Scientist: The target is a quercetin dioxygenase-like cupin family protein: MPHVESALRSASEEAAAHEKGRSAHLLIHDGPLRQTIIALQAGHVLAEHNSPPAASMYLLRGRVRVTGQDDSEVTQGQIVALTHVRHGVEALEDSVFLLTTVTSQSGESHGDSPESGHQH

The starting binder is a nanobody: DVQLVESGGGLVQAGGSLRLSCAASGFTVSKAVMYWGRQAPGKGREWVSDISTFRSLTYYASSVKGRFTISRDNAKNTLYLQMNNLKPEDTALYYCVKLTLEGLHWVEVWGQGTQVTVSS

Predicted starting complex, target first:
């Protein structure tokens, strides 16, 4: 079983060494379910992109601003559902969060792949 | 520029084995989240197995667990899928996929695929 605390530490160290100030560790990939530990150094951003069909963020360390709809701040211990609109994330402190995403599996690659589905 | 080239597919009898290879260029396999997907005739694309950057944890679809093993060779920058005890239901075009996190969305780069055909 993955240890979230070990993943948090590793992600934080990797982000501190990375030129873009970030790291991502996929902990769970079970069909459409993905759970990812993301570390983001203070002042760095993940640019706004289309949201997956369903997502949540659980902030494990630090403080971030989720840009897009409400530009809300998320602090350690908070869990928030992410809407179906474009979201970005700005780290207000060195931060680590658990991103849970659900992708869809269908005859067309709708909502979980940039490539077209098989039906061509 | 990212390139993924799958090989090792072919025709095999049920109960047999194949090893698929994905030669990667333009990035380091050990630092990327990668997975194998497949597409059976008349069906949508299906996730099969992935390997994370965190402790090289491996994950499998229930239909292949215990029969397939994902691995990588960092010296050759290559991802592998060892497929044992193959069944006709495993017949599909198999793809190597690289995941890149853009904002909060995993973006996928797919290879051209290698055909696996399992005869009864």
């Amino acid at each position: 079983m993955p240890h979230v605390e070990s993943a948090l530490r590793s992600a934080s160290e990797e982000a501190a060494a990375h030129e873009k100030g970030r790291s991502a560790h996929l902990l769970i990939h079970d069909g459409p379910l993905r759970q990812t530990i993301i570390a983001l150094q203070a002042g760095h951003v993940l640019a706004e992109h289309n949201s997956p069909p369903a997502a949540s963020m659980y902030l494990l360390r630090g403080r971030v601003r989720v840009t897009g709809q409400d530009d809300s701040e998320v602090t350690q211990g908070q869990i928030v559902a992410l809407t179906h609109v474009r979201h970005g994330v700005e780290a207000l402190e060195d931060s680590v969060f658990l991103l849970t995403t659900v992708t869809s599996q269908s005859g067309e690659s709708h909502g979980d792949s940039p490539e077209s589905g098989h039906q061509h | 520029d990212v390139q993924l080239v799958e090989s090792g597919g072919g025709l095999v009898q049920a109960g047999g084995s194949l090893r698929l290879s994905c030669a990667a260029s333009g990035f380091t396999v050990s630092k990327a989240v990668m997975y194998w997907g497949r597409q059976a005739p008349g069906k949508g694309r299906e996730w099969v197995s992935d390997i994370s950057t965190f402790r090289s944890l491996t994950y499998y679809a229930s239909s292949v667990k215990g029969r397939f093993t994902i691995s990588r060779d960092n010296a050759k920058n290559t991802l592998y899928l060892q497929m044992n005890n193959l069944k006709p239901e495993d017949t599909a075009l198999y793809y190597c996929v690289k995941l890149t996190l853009e904002g909060l969305h995993w973006v996928e780069v797919w290879g051209q695929g290698t055909q696996v055909t399992v005869s009864s």

How does it sit?

Colleague: It has no reliably predicted placement. All structures and outcomes here are computed, with designs judged at the interface, rather than measured. Numbering is sequential along each chain, not an antibody scheme.

Scientist: In the first round, what happens to binding with tyrosine in place of Trp106, in the binder's CDR3 loop?

Colleague: Predicted binding gets weaker. Neither version docks convincingly, so contacts can't say why.

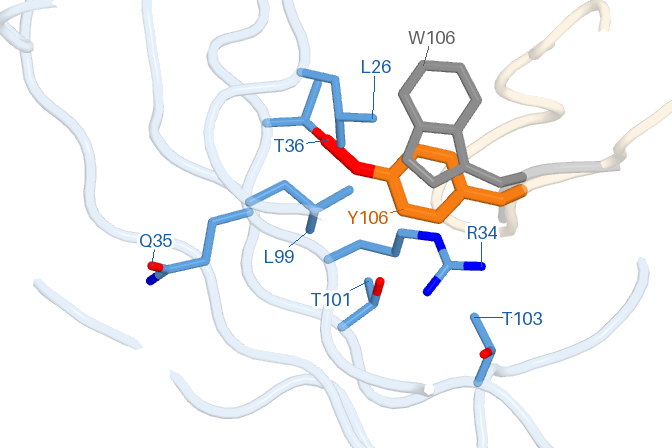
Tyrosine in place of Trp106 near target Leu26, Arg34 and Thr36, with the old side chain gray, the new orange and target residues blue. The close-ups each come from a single predicted structure, whose polar contacts are dashed; the text counts only contacts that most of the models share.

Scientist: Is arginine in place of Thr53, in CDR2, better, worse or the same as the start?

Colleague: Worse, by prediction, again with no dependable pose to interpret.

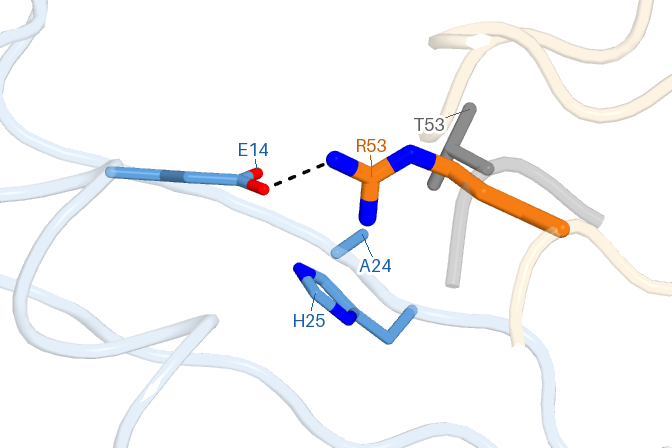
Arginine in place of Thr53, with target Glu14, Ala24 and His25.

Scientist: Does valine in place of CDR2's Phe54 give better affinity?

Colleague: No, poorer predicted affinity. The placement stays uncertain, and so does the cause.

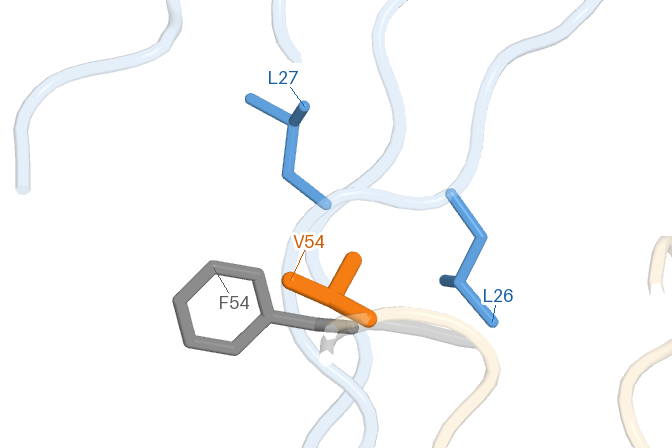
Valine in place of Phe54, old binder overlaid on the new pose, with target Leu26 and Leu27.

Scientist: Would you keep or drop phenylalanine in place of Tyr59, also in CDR2?

Colleague: Keep it; predicted binding improves greatly, making this the running best. A clear pose emerges, with Phe59 against target Leu26, Leu27, Ile28 and His29. Removing the hydroxyl probably suits this largely hydrophobic strand.

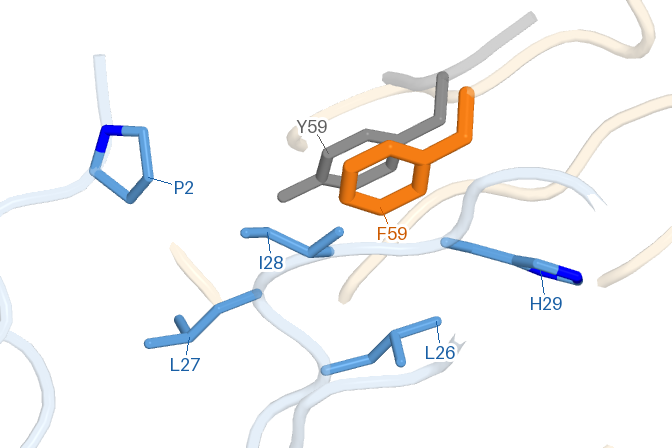
Phenylalanine in place of Tyr59, with target Leu26 through His29.

Scientist: Binder Leu57 rests on target Leu27. In CDR3, Leu104 touches target Val89, Phe97 and Leu99 and makes a backbone hydrogen bond to Glu48, while binder Val107 has no steady partner. What happens with phenylalanine in place of Leu57, asparagine in place of Leu104 and isoleucine in place of Val107?

Colleague: Modelled binding gets much weaker, and the pose becomes unreliable. Polar asparagine may suit that greasy patch poorly, but no mutation is isolated.

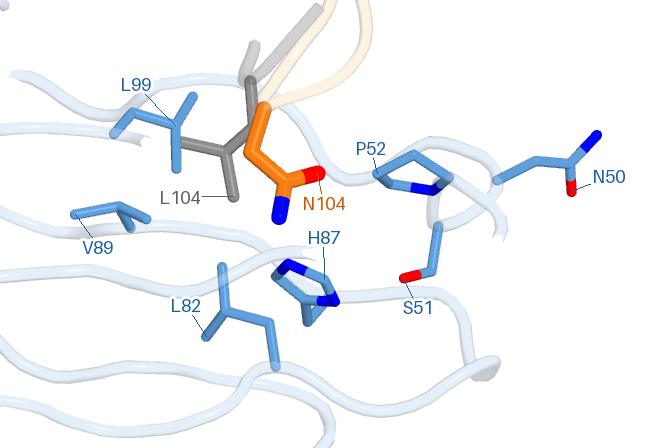
Asparagine in place of Leu104, with target Leu82, Val89 and Leu99.

Scientist: Binder Thr53 now hydrogen-bonds to target His25. Is arginine in its place better, worse or the same here?

Colleague: Far worse, as computed. Arg53 forms a salt bridge with target Glu14, and binder Tyr35 reaches target His29. But binder Ser52 and Phe59 lose their packing on target Leu26, and binder Trp47 leaves target Gly31, which may outweigh the gains.

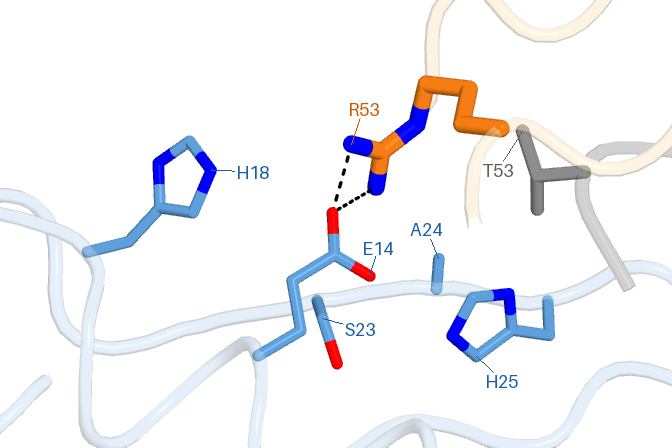
Arginine in place of Thr53, with target Glu14, His18 and His25.

Scientist: CDR2's Ser52 touches target Leu26 and hydrogen-bonds to its backbone. Does phenylalanine in its place improve affinity?

Colleague: No, predicted affinity is much poorer. The ring covers target Leu26 through His29, and binder Tyr35 meets that histidine. However, the pose shifts and binder Trp47 loses target His29 and Asp30, possibly the price of added bulk.

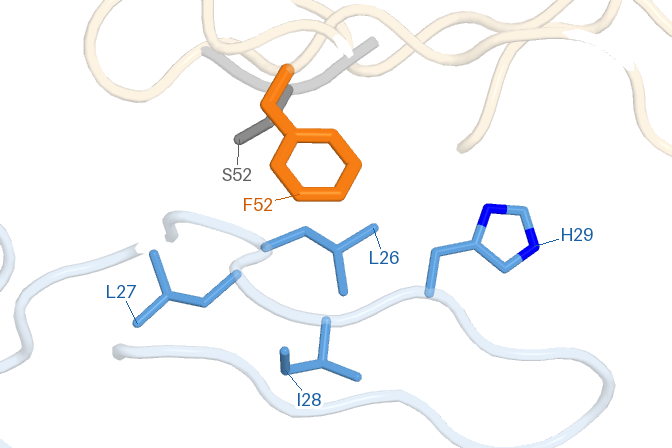
Phenylalanine in place of Ser52, with target Leu26 through His29.

Scientist: Binder Ser52 and Phe59 hold that strand, while Ser56 has no stable contact. Would you keep aspartate in place of both serines, plus tyrosine in place of Phe59?

Colleague: Drop them; predicted binding suffers badly. Asp52 hydrogen-bonds to target His25, Asp56 stays free, and Tyr59 only grazes target Leu27. In the shifted binder, Tyr35 gains target His29 and Leu101 loses target Ala24. Reduced hydrophobic packing may be responsible.

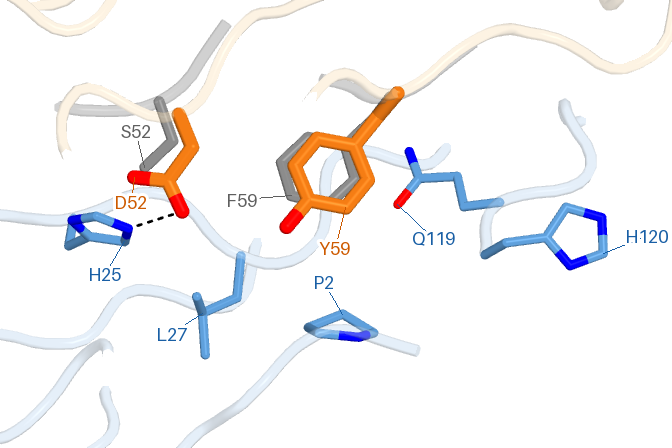
Tyrosine in place of Phe59 and aspartate in place of Ser52, old binder overlaid on the new pose, with target His25 and Leu27.

Scientist: CDR2's Asp50 sits against target His29 and hydrogen-bonds to it. What happens with tyrosine in its place?

Colleague: Expected binding falls sharply, leaving no trustworthy pose. The large ring probably can't reproduce that compact polar contact.

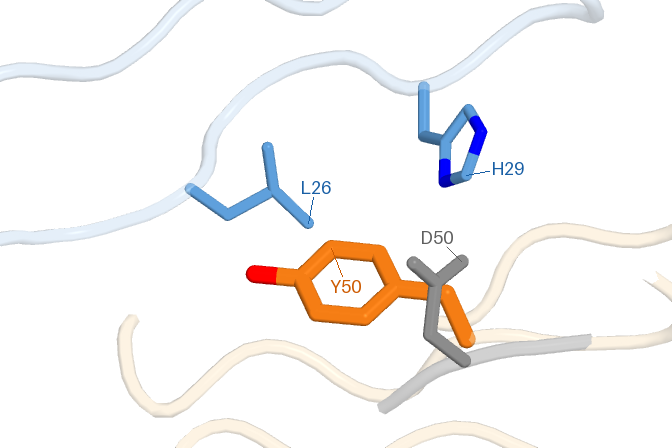
Tyrosine in place of Asp50, overlaid on the earlier pose, with target Leu26 and His29.

Scientist: CDR1's Val33 touches target Leu26. How does aspartate in its place compare with the running best?

Colleague: It's predicted to be worse. Asp33 still touches that leucine, but binder Ser52 and Phe59 no longer pack against it, suggesting that the charge disturbs its neighbours.

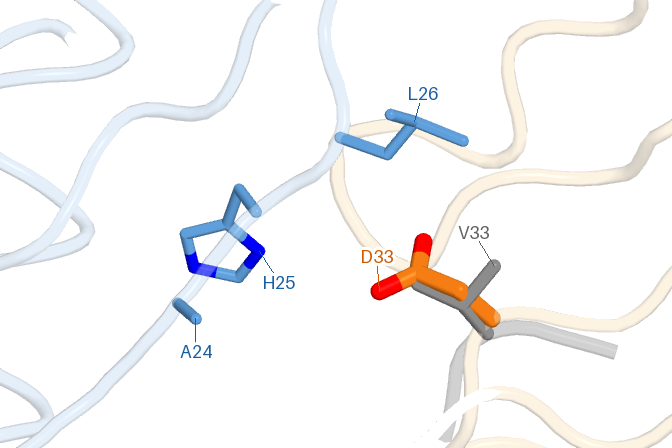
Aspartate in place of Val33, with target Ala24, His25 and Leu26.

Scientist: CDR3's Glu108 forms a salt bridge with target Arg34. Does aspartate in its place give better affinity?

Colleague: No, far poorer predicted affinity, with no settled placement. Perhaps the shorter acid can't reach from this pose.

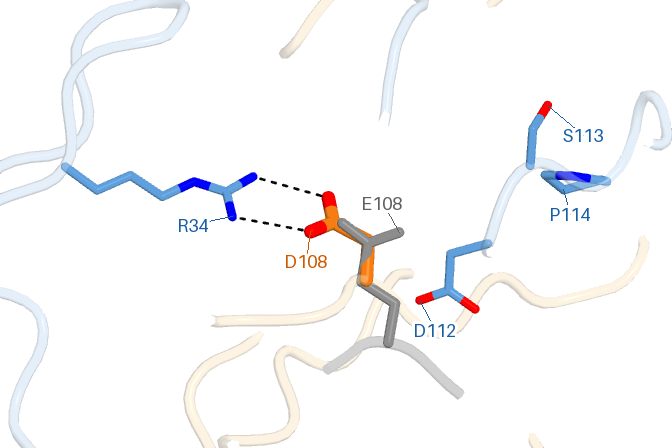
Aspartate in place of Glu108, with target Arg34 and Asp112.

Scientist: Binder Val33 and Ser52 contact target Leu26, and Thr53 bonds to target His25. Would you keep aspartate in place of Val33, phenylalanine in place of Ser52 and arginine in place of Thr53 together?

Colleague: Keep them; predicted binding improves, though each hurt alone. They join Phe59 in the running best. Asp33 touches target Leu26, and Phe52 covers target Leu26, Leu27 and His29. Arg53 pairs with target Glu14 and hydrogen-bonds to His25 and the Ala24 backbone. The binder shifts, its Trp47 leaving target His29 and Asp30 as its Tyr35 meets the histidine. Plausibly this arrangement lets arginine make bonds it missed alone.

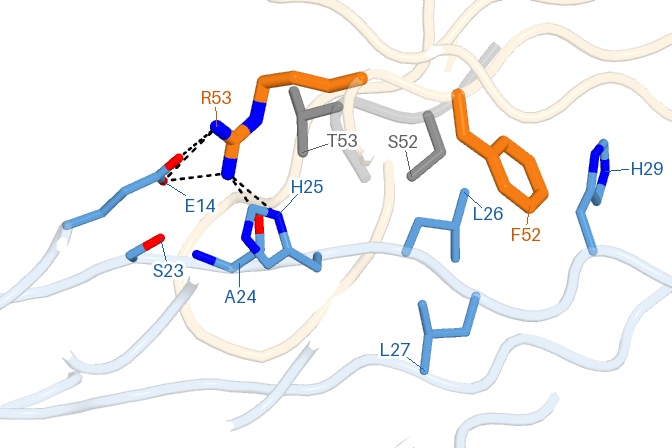
Phenylalanine in place of Ser52 and arginine in place of Thr53, with target Glu14, His25 and Leu26.

Scientist: Now binder Phe54 lies against target Ser6, Ala7, His25 and Leu27, binder Phe59 merely brushes target Pro2, and binder Glu108 pairs with target Arg34. What happens with valine in place of Phe54, isoleucine in place of Phe59 and aspartate in place of Glu108?

Colleague: Nothing really; predicted binding is roughly unchanged, so the running best stays. Val54 keeps only target His25, Ile59 has no lasting contact, and Asp108 retains the bridge. As the pose moves, binder Phe52 loses target Leu27, but binder Arg45 and Leu99 gain the target's Glu108 and Arg34 respectively, perhaps compensating.

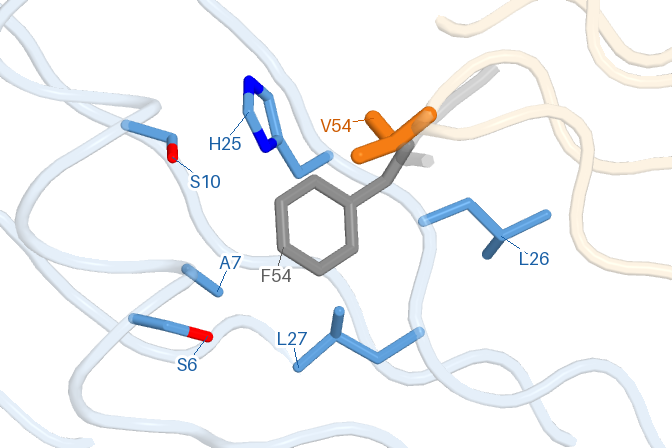
Valine in place of Phe54, with target Ser6, Ala7, His25 and Leu27.

Scientist: CDR2's Arg55 just grazes target Ser6. Is serine in its place better, worse or the same?

Colleague: Worse, in the prediction. Ser55 finds no steady partner, the pose shifts, and binder Arg53 adds a hydrogen bond to target Ser23. These contacts don't explain the decline.

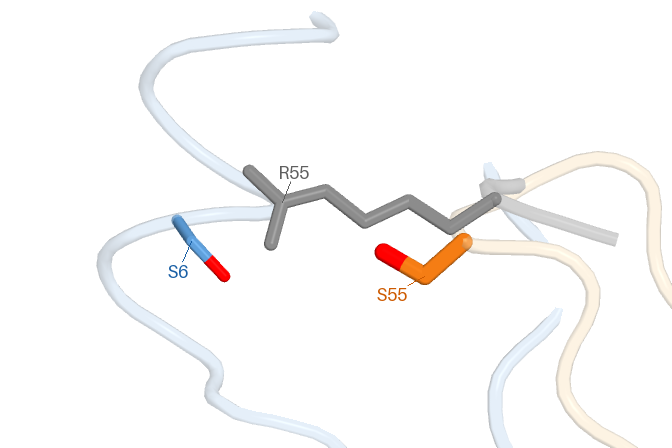
Serine in place of Arg55, with target Ser6.

Scientist: CDR1's Tyr35 touches target His29, binder Arg53 holds target Glu14, Ala24 and His25, and binder Leu104 meets target Glu48 and Leu99. Does affinity improve with phenylalanine in place of Tyr35, lysine in place of Arg53 and valine in place of Leu104?

Colleague: No, computed affinity is poorer. Phe35 only skims target Arg34, Lys53 keeps two partners but loses target His25, and Val104 touches target Pro52 and Leu99. The binder moves, returning its Trp47 to target His29. The lost hydrogen bond may matter, though the mutations can't be separated.

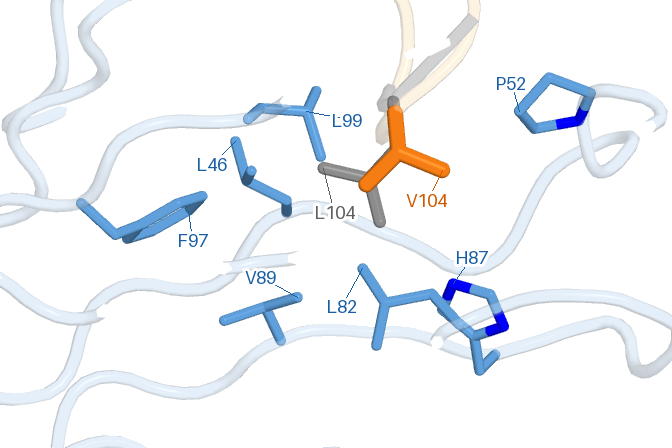
Valine in place of Leu104, with target Pro52, Val89 and Leu99.

Scientist: Would you keep tyrosine in place of Phe54, which spans the target's helix at Ser6 and Ala7 and its strand at His25 and Leu27?

Colleague: Either way; predicted binding hardly shifts, and Phe54 stays. Tyr54 trades contact with target Ser6 for a hydrogen bond to the Ala7 backbone, apparently an even exchange.

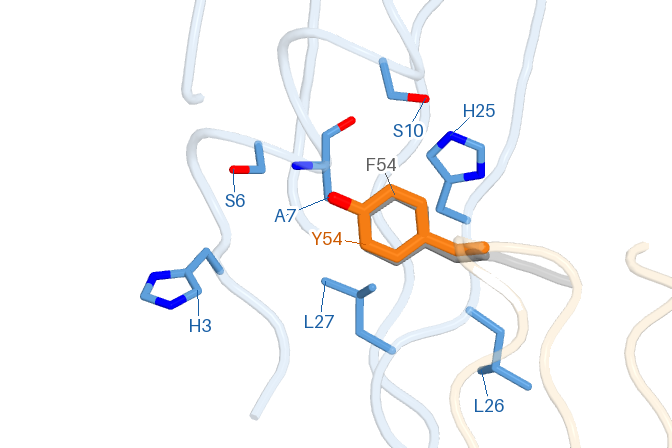
Tyrosine in place of Phe54, with target Ala7, His25 and Leu27.

Scientist: Binder Glu108 still pairs with target Arg34. What happens this round with aspartate in its place?

Colleague: Predicted binding improves, so it's carried forward. The bridge persists, while binder Trp106 moves its hydrogen bond from target Thr36 to Thr101 and gains contact with Thr103. With the binder repositioned since this mutation's first test, the shorter acid may let CDR3 settle better.

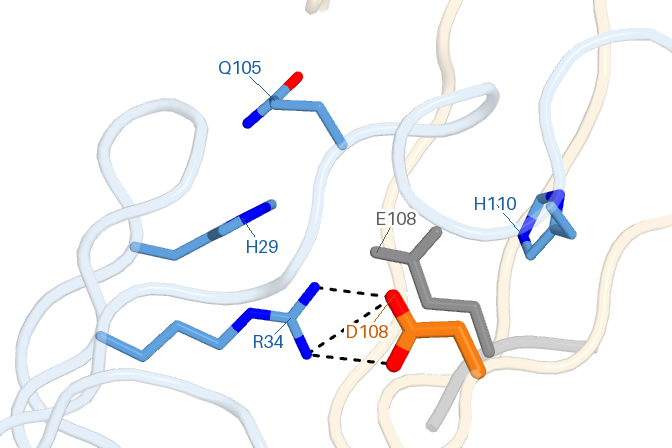
Aspartate in place of Glu108, with target His29 and Arg34.

Scientist: Which design is best overall?

Colleague: The one carrying Asp33, Phe52, Arg53, Phe59 and Asp108, confidently placed and predicted to bind far better than the start: DVQLVESGGGLVQAGGSLRLSCAASGFTVSKADMYWGRQAPGKGREWVSDIFRFRSLTFYASSVKGRFTISRDNAKNTLYLQMNNLKPEDTALYYCVKLTLEGLHWVDVWGQGTQVTVSS

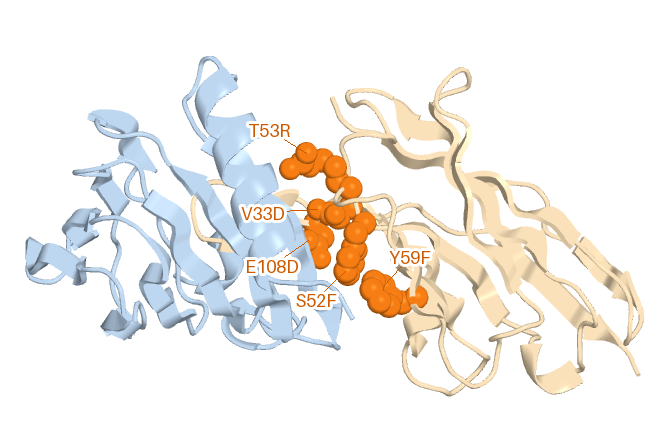
The final complex, target pale blue and binder pale orange, with side chains that differ from the start as orange spheres.

Scientist: So what does this target want?

Colleague: The predictions favor covering its strand from His25 to His29, using aromatic rings at binder positions 35, 52 and 54 and a compact hydrogen-bonding Asp50. They favor hydrophobic CDR3 side chains: Leu101 on target Ile38, Leu104 on target Val89, Phe97 and Leu99, and Trp106 across target Leu26, Arg34 and nearby threonines. Opposite charges complete the interface, with binder Arg53 at target Glu14 and binder Asp108 at target Arg34.

They disfavor tyrosine at binder position 50, serine at 55 and possibly a polar residue at 104. Context matters too: binder Phe59 establishes a pose but later makes little contact, Asp33, Phe52 and Arg53 help together but not singly, and Asp108 helps only once that trio is present.